# Designing a minibinder against a glutamine amidotransferase domain

The target is a glutamine amidotransferase domain-containing protein from Nitrosopumilales.

Target sequence: MGICYGAEILTLTLGGTIKKSVSPQKGNQKVAITEKNPLCKEKIDVFESHTYEISRLADSLASIANSDSCKNEIIRYGNSNIFGTQFHPEMTLDGKNLIKKFYNLK

Starting binder: GEFIKLIIAFLKNLIKLLEEALKEKKKGKKPKPGGGLSIKELKKLIKKIQEAVKELEKIDSDSKEARRKAFAIMDKVLEILRKADRKQAED

Folding the sequences together gives this model.
Amino acid sequence: MGICYGAEILTLTLGGTIKKSVSPQKGNQKVAITEKNPLCKEKIDVFESHTYEISRLADSLASIANSDSCKNEIIRYGNSNIFGTQFHPEMTLDGKNLIKKFYNLK
Amino acid sequence: GEFIKLIIAFLKNLIKLLEEALKEKKKGKKPKPGGGLSIKELKKLIKKIQEAVKELEKIDSDSKEARRKAFAIMDKVLEILRKADRKQAED
């Protein structure tokens, strides 16, 4: 799981693009799950600190979570266990629980 | 479990994807990962990410300072990718 810059790194690696956000994100945000996945089933509170966002996902990437300010909060490579987040999961209880769930994947 | 091990595993997966792309480029194909990069540029990118993994492997704690070091290394990886993307975007 790529955290912090993981969503941006994964996107650029696979041929997507990023752009500077119209409104830089700093602070706590609620993230909603949009696709069934092994990490999270419910809305979580996370800490955001980023000035860039994904402008175009690579064909091999899918968004599995969003927020009111960001369409691509968690992205996944195909059906693999390679995930990237736009937020800092280490900064909140819900984010730390997400890290624990990822660590316990086979 | 260790936070830094997750980052290492992530970067190793990226290296795998880029190494597969390098094999395809050597065969004259146009792989999606690193697609706008020459063979030379792609090898350089893989090497820089490998160096980042080696730096992360030296971190032997899960303290706040260790996490700060890990994020600094990730920021370097992002900057390398951002520079490569800017060259592609100028086309």
């Amino acid at each position: 799981m790529g955290i912090c810059y993981g969503a941006e790194i994964l996107t650029l690696t696979l041929g997507g693009t990023i752009k500077k956000s119209v409104s830089p994100q700093k602070g706590n945000q609620k993230v909603a799950i949009t696709e069934k996945n092994p990490l999270c089933k419910e809305k979580i509170d996370v800490f955001e600190s980023h000035t860039y966002e994904i402008s175009r996902l690579a064909d091999s990437l899918a968004s599995i979570a969003n927020s009111d300010s960001c369409k691509n909060e968690i992205i996944r490579y195909g059906n693999s266990n390679i995930f990237g987040t736009q937020f800092h999961p280490e900064m909140t209880l819900d984010g730390k629980n997400l890290i624990k769930k990822f660590y316990n994947l086979k | 479990g260790e936070f830094i091990k997750l980052i290492i595993a992530f970067l190793k997966n990226l290296i795998k994807l880029l190494e597969e792309a390098l094999k395809e480029k050597k065969k004259g194909k146009k792989p999606k990962p690193g697609g706008g990069l020459s063979i030379k540029e792609l090898k350089k990118l893989i090497k820089k990410i490998q160096e980042a993994v080696k730096e992360l492997e030296k971190i032997d704690s899960d303290s706040k300072e260790a996490r700060r070091k890990a994020f600094a290394i990730m920021d370097k990886v992002l900057e390398i990718l951002r520079k490569a993307d800017r060259k592609q975007a100028e086309d």

Nothing here is measured in a laboratory: all structures and effects on binding are a model's predictions.

## Helix 1 and its partners in helix 3

Problem 1. The starting binder is the first reference. Its Leu14, in helix 1, rests against target Thr13. What does the swap L14R do?

Solution. Predicted binding is sharply reduced, and the reference stays. The model cannot place the variant reliably. A long, charged arginine probably suits this largely nonpolar patch poorly.

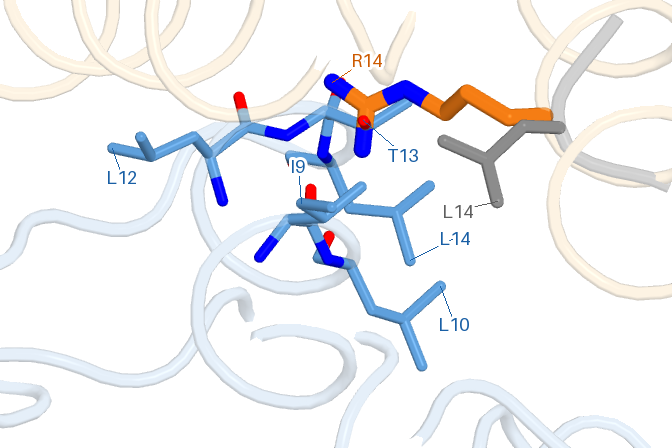
L14R laid onto the reference pose near target Ile9, Leu10 and Thr13, with the old side chain gray, the new one orange and target residues blue. Here and below, any dashes link polar atoms that lie close in one sampled model; the text follows the consensus of the predictions, so the two can differ.

Problem 2. In helix 1, Asn13 touches target Ile82 and Leu17 touches target Tyr77. How do N13H and L17E fare together?

Solution. The pair underperforms in silico and is dropped. His13 meets target Tyr77 and Ile82, while Glu17 touches target Leu14 and hydrogen-bonds to Tyr77. However, binder Phe3 and Leu6 both lose target Ile99, which may outweigh those gains.

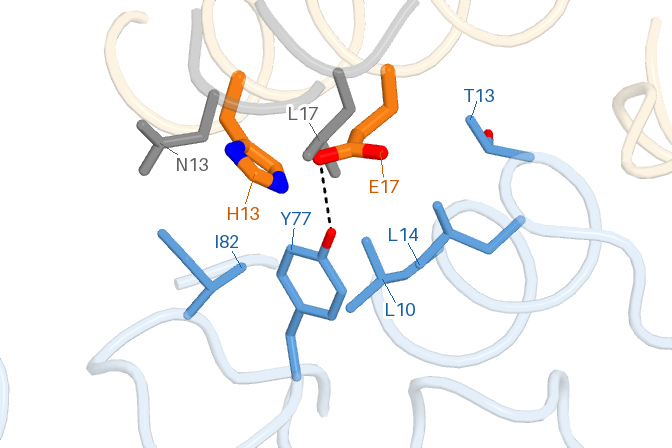
N13H and L17E near target Leu14, Tyr77 and Ile82.

Problem 3. Binder Phe3, in helix 1, contacts target Ile3, Glu90 and Ile99; Leu17 meets target Tyr77; and Leu81, in helix 3, meets target Ile9 and Leu12. What follows from F3Y, L17R and L81M?

Solution. The variant is far less likely to bind, by the model, and is discarded. No dependable complex emerges, so contacts cannot show which swap is responsible.

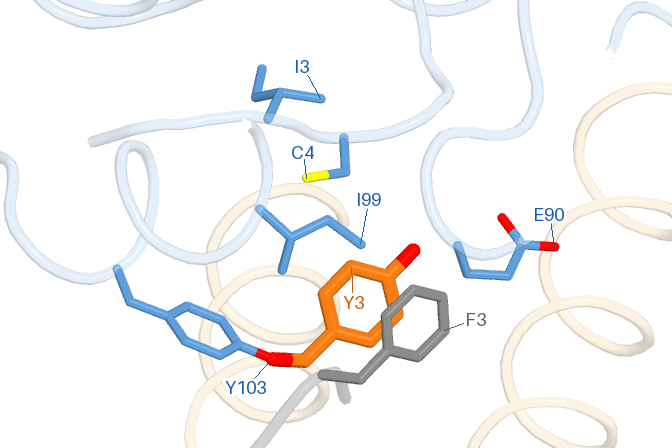
F3Y beside target Ile3, Glu90 and Ile99.

Problem 4. Binder Phe10 sits among target Met1, Gly2, Gly6, Ile9, Leu10 and Ile82. Binder Asn13 shares Ile82, and Leu78, in helix 3, touches target Tyr5, Glu8 and Ile9. What do F10Y, N13S and L78F do?

Solution. The modelled interaction gets much weaker, and none is kept. The binder's placement is uncertain. Burying a hydroxyl at position 10 or crowding position 78 could be costly, but this trial separates neither.

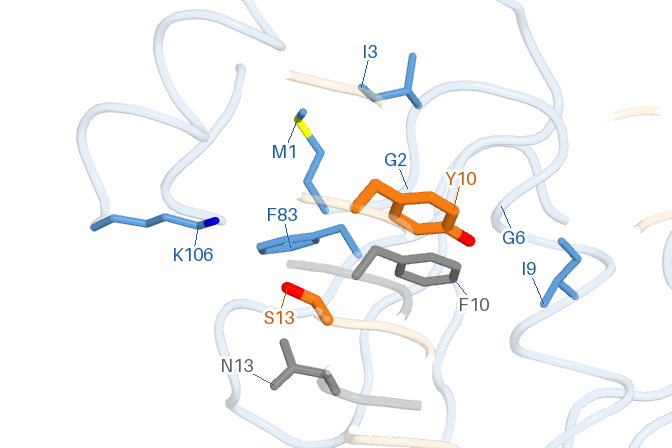
F10Y and N13S with target Met1, Gly2, Gly6 and Ile9.

## The edges of the interface

Problem 5. Asp75, in binder helix 3, lies against target Tyr5. How does D75H compare?

Solution. Predicted binding is improved, and this becomes the reference. His75 still touches Tyr5, and its ring plausibly suits an aromatic neighbour better than a carboxylate does. Elsewhere, binder Glu2 and Lys5 reach target Tyr103, although binder Phe3 loses target Ile99.

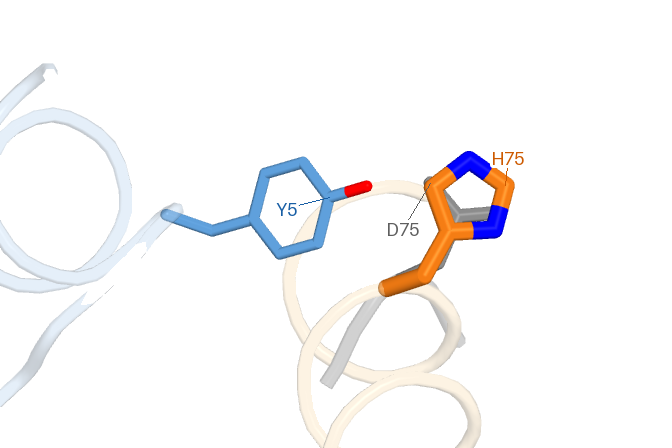
D75H next to target Tyr5.

Problem 6. Ala9, in binder helix 1, has no consistent partner on the target. Does A9E matter?

Solution. Predicted binding is essentially unchanged, so Ala9 stays. Glu9 only grazes target Phe102, suggesting that the charge remains mostly in water.

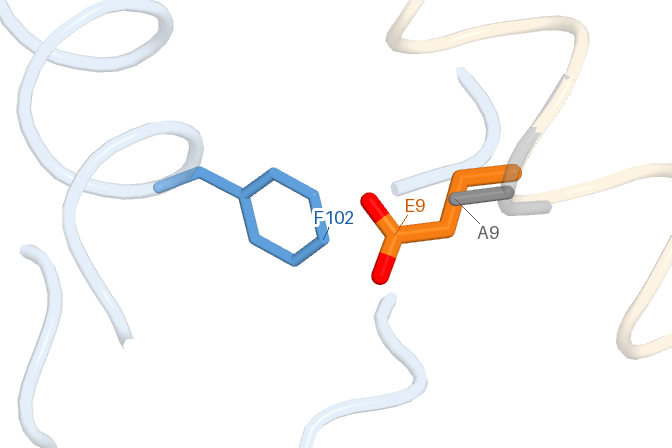
A9E near target Phe102.

Problem 7. The binder's loop residue Glu2 touches target Tyr103. In helix 3, Met74 touches target Gly2, Tyr5 and Ile9, and His75 shares Tyr5. What comes of E2M, M74L and H75F?

Solution. The combination is predicted to be very harmful and is set aside. Without a trustworthy pose the cause is unclear, but extra hydrophobicity evidently does not guarantee a better prediction.

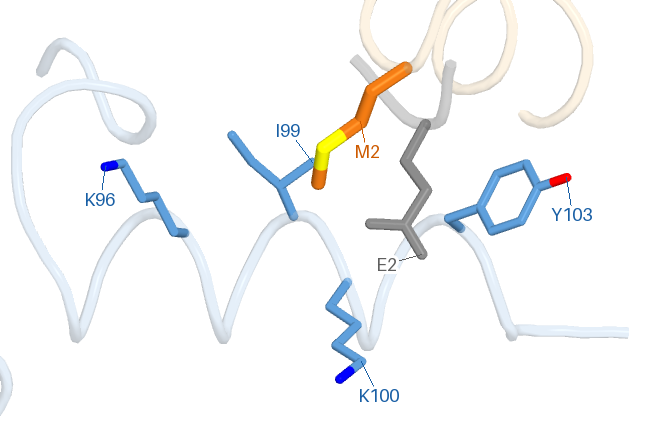
E2M near target Lys96, Ile99, Lys100 and Tyr103.

Problem 8. Arg67, in binder helix 3, makes no lasting target contact. What does R67Y change?

Solution. The swap is predicted to be harmless but no real help, and the reference stands. Tyr67 leans on target Glu90, a contact perhaps too peripheral to contribute much.

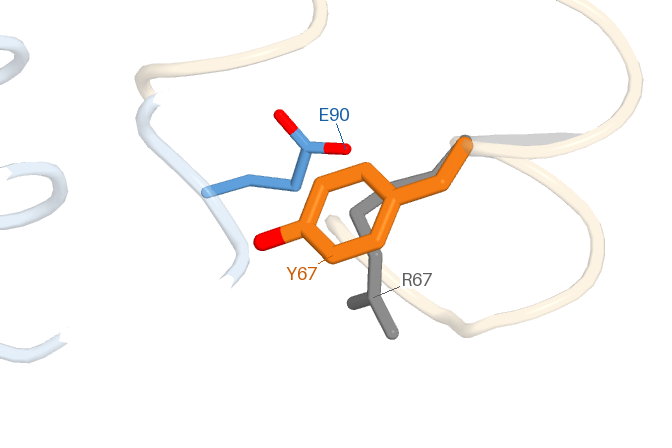
R67Y beside target Glu90.

## Around target Leu12 and Tyr52

Problem 9. Binder Glu2 contacts target Tyr103, and Asp85, late in helix 3, contacts target Leu12. How do E2D and D85M perform?

Solution. Together they outperform the reference in silico and are carried forward. Asp2 only brushes Tyr103, while Met85 lies against Leu12. Binder Arg82 gains a hydrogen bond to target Tyr52, and binder Gln88 gains one to the Leu12 backbone. Replacing a charge beside leucine with a nonpolar chain is a plausible benefit, though neither swap is isolated.

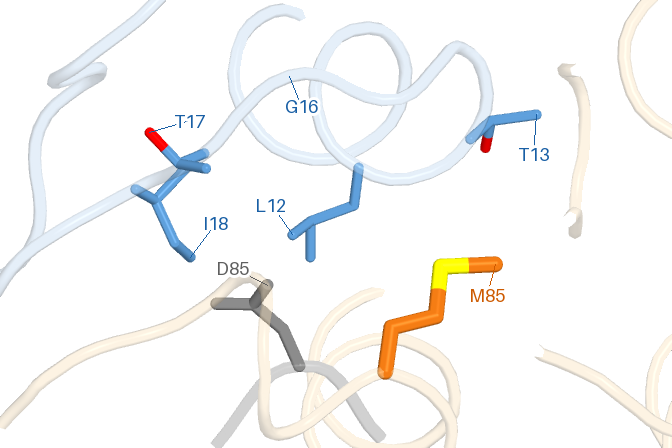
D85M near target Leu12, Thr13 and Ile18.

Problem 10. With binder Met85 now against target Leu12, what does M85V do?

Solution. Predicted binding is greatly reduced, so methionine stays. The model finds no convincing arrangement. Since even aspartate allows a modelled complex, shape may matter more than polarity: valine is short, branches next to the backbone and favors helices less than methionine does.

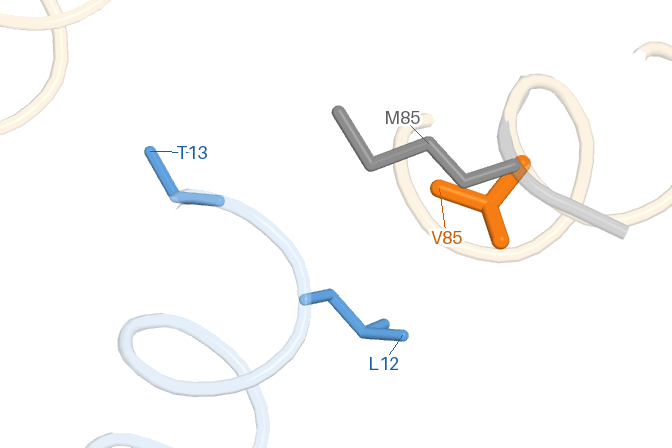
M85V laid onto the reference pose beside target Leu12 and Thr13.

Problem 11. In the current reference, binder Leu18 touches target Thr13, Arg67 touches target Glu90, and Arg82 meets target Ile18 and hydrogen-bonds to Tyr52. What do L18A, R67F and R82E yield?

Solution. This variant underperforms badly in silico and is dropped. Phe67 keeps Glu90 and Glu82 still bonds to Tyr52, but Glu82 loses Ile18 and Ala18 scarcely reaches Thr13. The backbone hydrogen bond from binder Gly34 to Thr13 also disappears. Looser packing is a likely cause, with no single swap identifiable.

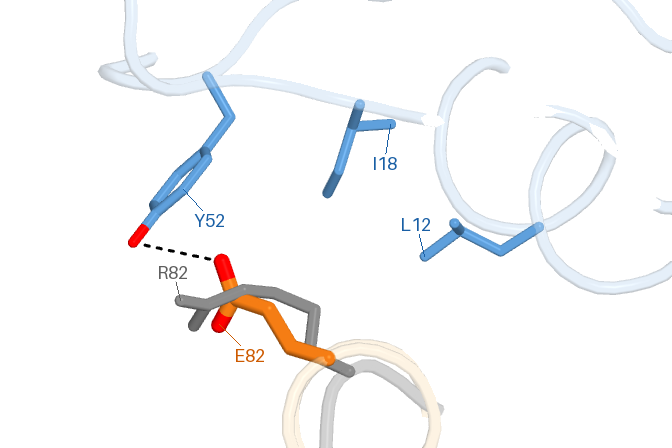
R82E among target Leu12, Ile18 and Tyr52.

## The target's N-terminal loop and first helix

Problem 12. Binder Phe3 touches target Ile3 and Glu90, and binder Ile7 shares Ile3. Pro33, in a binder loop, touches target Leu14. What is the effect of F3Y, I7Q and P33V?

Solution. The modelled interaction gets stronger, and all three enter the reference. Tyr3 and Val33 keep their predecessors' partners. Gln7 lies against target Gly2 and Ile3 and hydrogen-bonds to the backbone of Met1 and Ile3. An isoleucine side chain cannot make those bonds, so they may explain the gain, although the credit belongs to the set. F3Y, also present in trial 3, is evidently tolerable in this company.

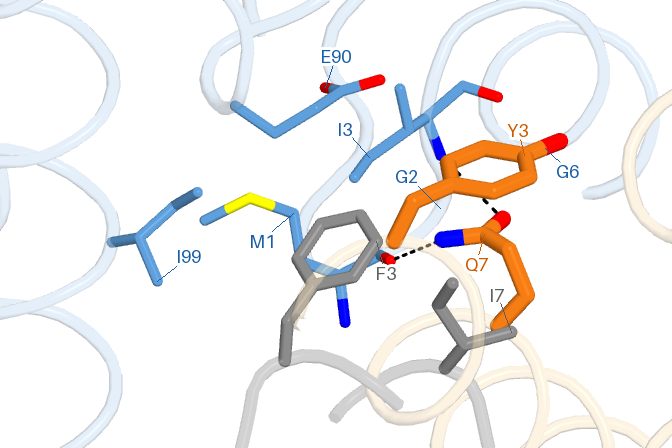
I7Q and F3Y near target Met1, Gly2, Ile3 and Glu90.

Problem 13. Binder Leu14 rests on target Thr13. How does L14I fare?

Solution. By the model, the variant is more likely to bind, and it becomes the reference. Ile14 touches target Ile9 and Leu10 as well as Thr13, and binder Asn13 regains target Ile82. Alongside L14R, this suggests a nonpolar site that isoleucine's branching fills better than leucine's.

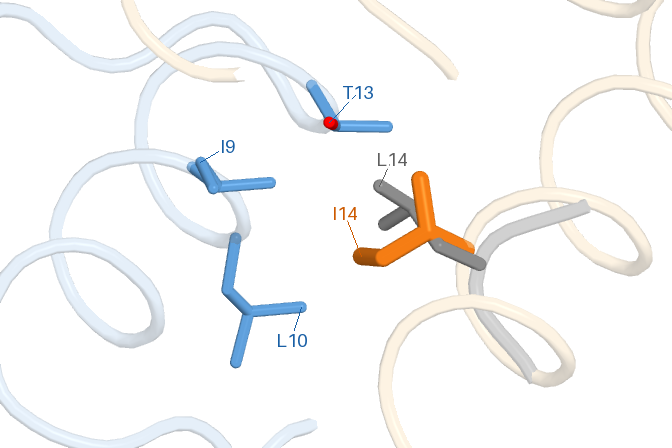
L14I with target Ile9, Leu10 and Thr13.

Problem 14. Binder Leu6, in helix 1, contacts target Ile99, Phe102 and Tyr103. Phe71, in helix 3, contacts target Cys4, Tyr5 and His88. What happens with L6A and F71D?

Solution. Predicted binding is strongly reduced, and the reference holds. Ala6 merely skims target Met1 and Phe102, Asp71 retains only Tyr5, and binder Gln7 loses its bond to Met1. Stripping nonpolar bulk from two patches probably accounts for the drop, in unknown shares.

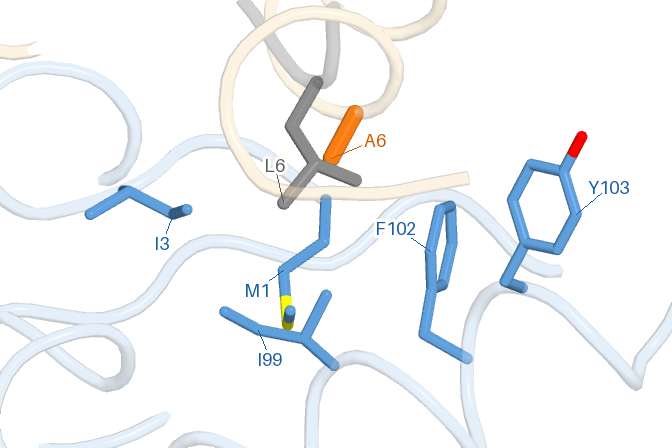
L6A near target Met1, Ile99, Phe102 and Tyr103.

Problem 15. Binder Tyr3 touches target Ile3, Gly34 forms a backbone hydrogen bond with target Thr13, and Phe71 meets target Cys4, Tyr5 and His88. What do Y3G, G34M and F71N do?

Solution. The modelled interaction gets far weaker, and the swaps are discarded. Gly3 hardly meets Ile3, Met34 touches Thr13 without the hydrogen bond, and Asn71 keeps only Cys4. Losing both rings and the loop's flexible glycine could all contribute.

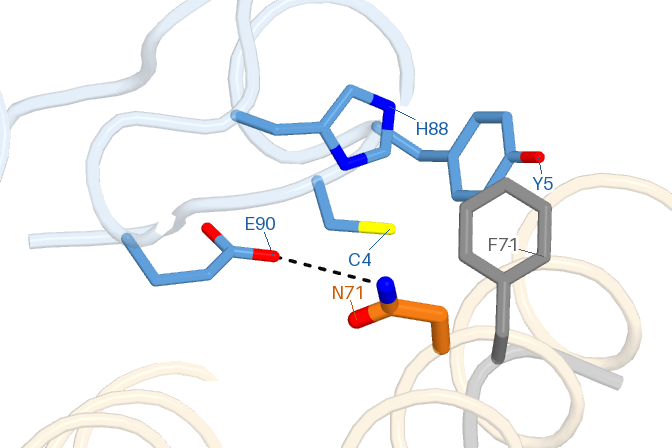
F71N among target Cys4, Tyr5, His88 and Glu90.

Problem 16. Binder Tyr3 lies against target Ile3. What does Y3K do on its own?

Solution. The swap is predicted to be harmful, so tyrosine stays. Lys3 contacts target Glu90 instead of Ile3, and binder Gln7 loses both its bonds to the target backbone. New hydrogen bonds elsewhere apparently do not compensate. A ring at position 3 may help seat that glutamine.

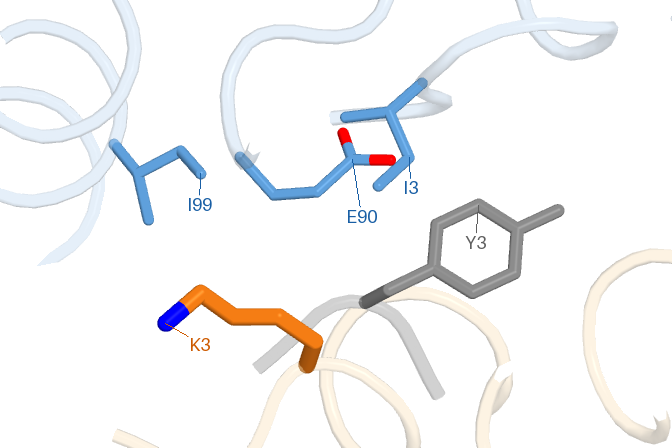
Y3K near target Ile3, Glu90 and Ile99.

## The whole interface

The best design comes from trial 13 and carries E2D, F3Y, I7Q, L14I, P33V, D75H and D85M. It far outperforms the start in silico, and its interface is predicted with confidence.

Final binder: GDYIKLQIAFLKNIIKLLEEALKEKKKGKKPKVGGGLSIKELKKLIKKIQEAVKELEKIDSDSKEARRKAFAIMHKVLEILRKAMRKQAED

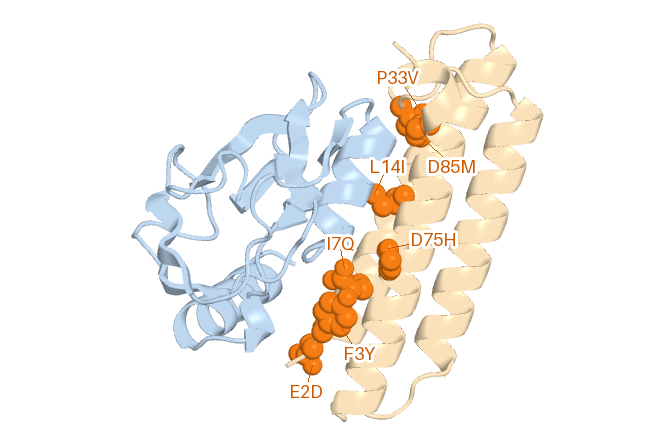
The final complex, with the target pale blue, the binder pale orange and side chains that differ from the start as orange spheres.

In binder helix 1, the predictions favor an aromatic residue at position 3 against target Ile3, and isoleucine at 14 against target Ile9, Leu10 and Thr13. Combined swaps also support leucine at 6, phenylalanine at 10, leucine at 18, and a glutamine at 7 that can bond to the target backbone. In the loop, glycine at 34 preserves another backbone bond.

In helix 3, they favor histidine at 75 beside target Tyr5 and methionine at 85 beside target Leu12. Binder Phe71, Met74, Leu78, Leu81 and Arg82 complete this face, though none is tested alone.

The predictions argue against arginine at 14, lysine at 3 and valine at 85 and, on evidence from combined swaps, against shrinking the large nonpolar side chains. The single swaps at peripheral positions 9 and 67 offer no predicted gain.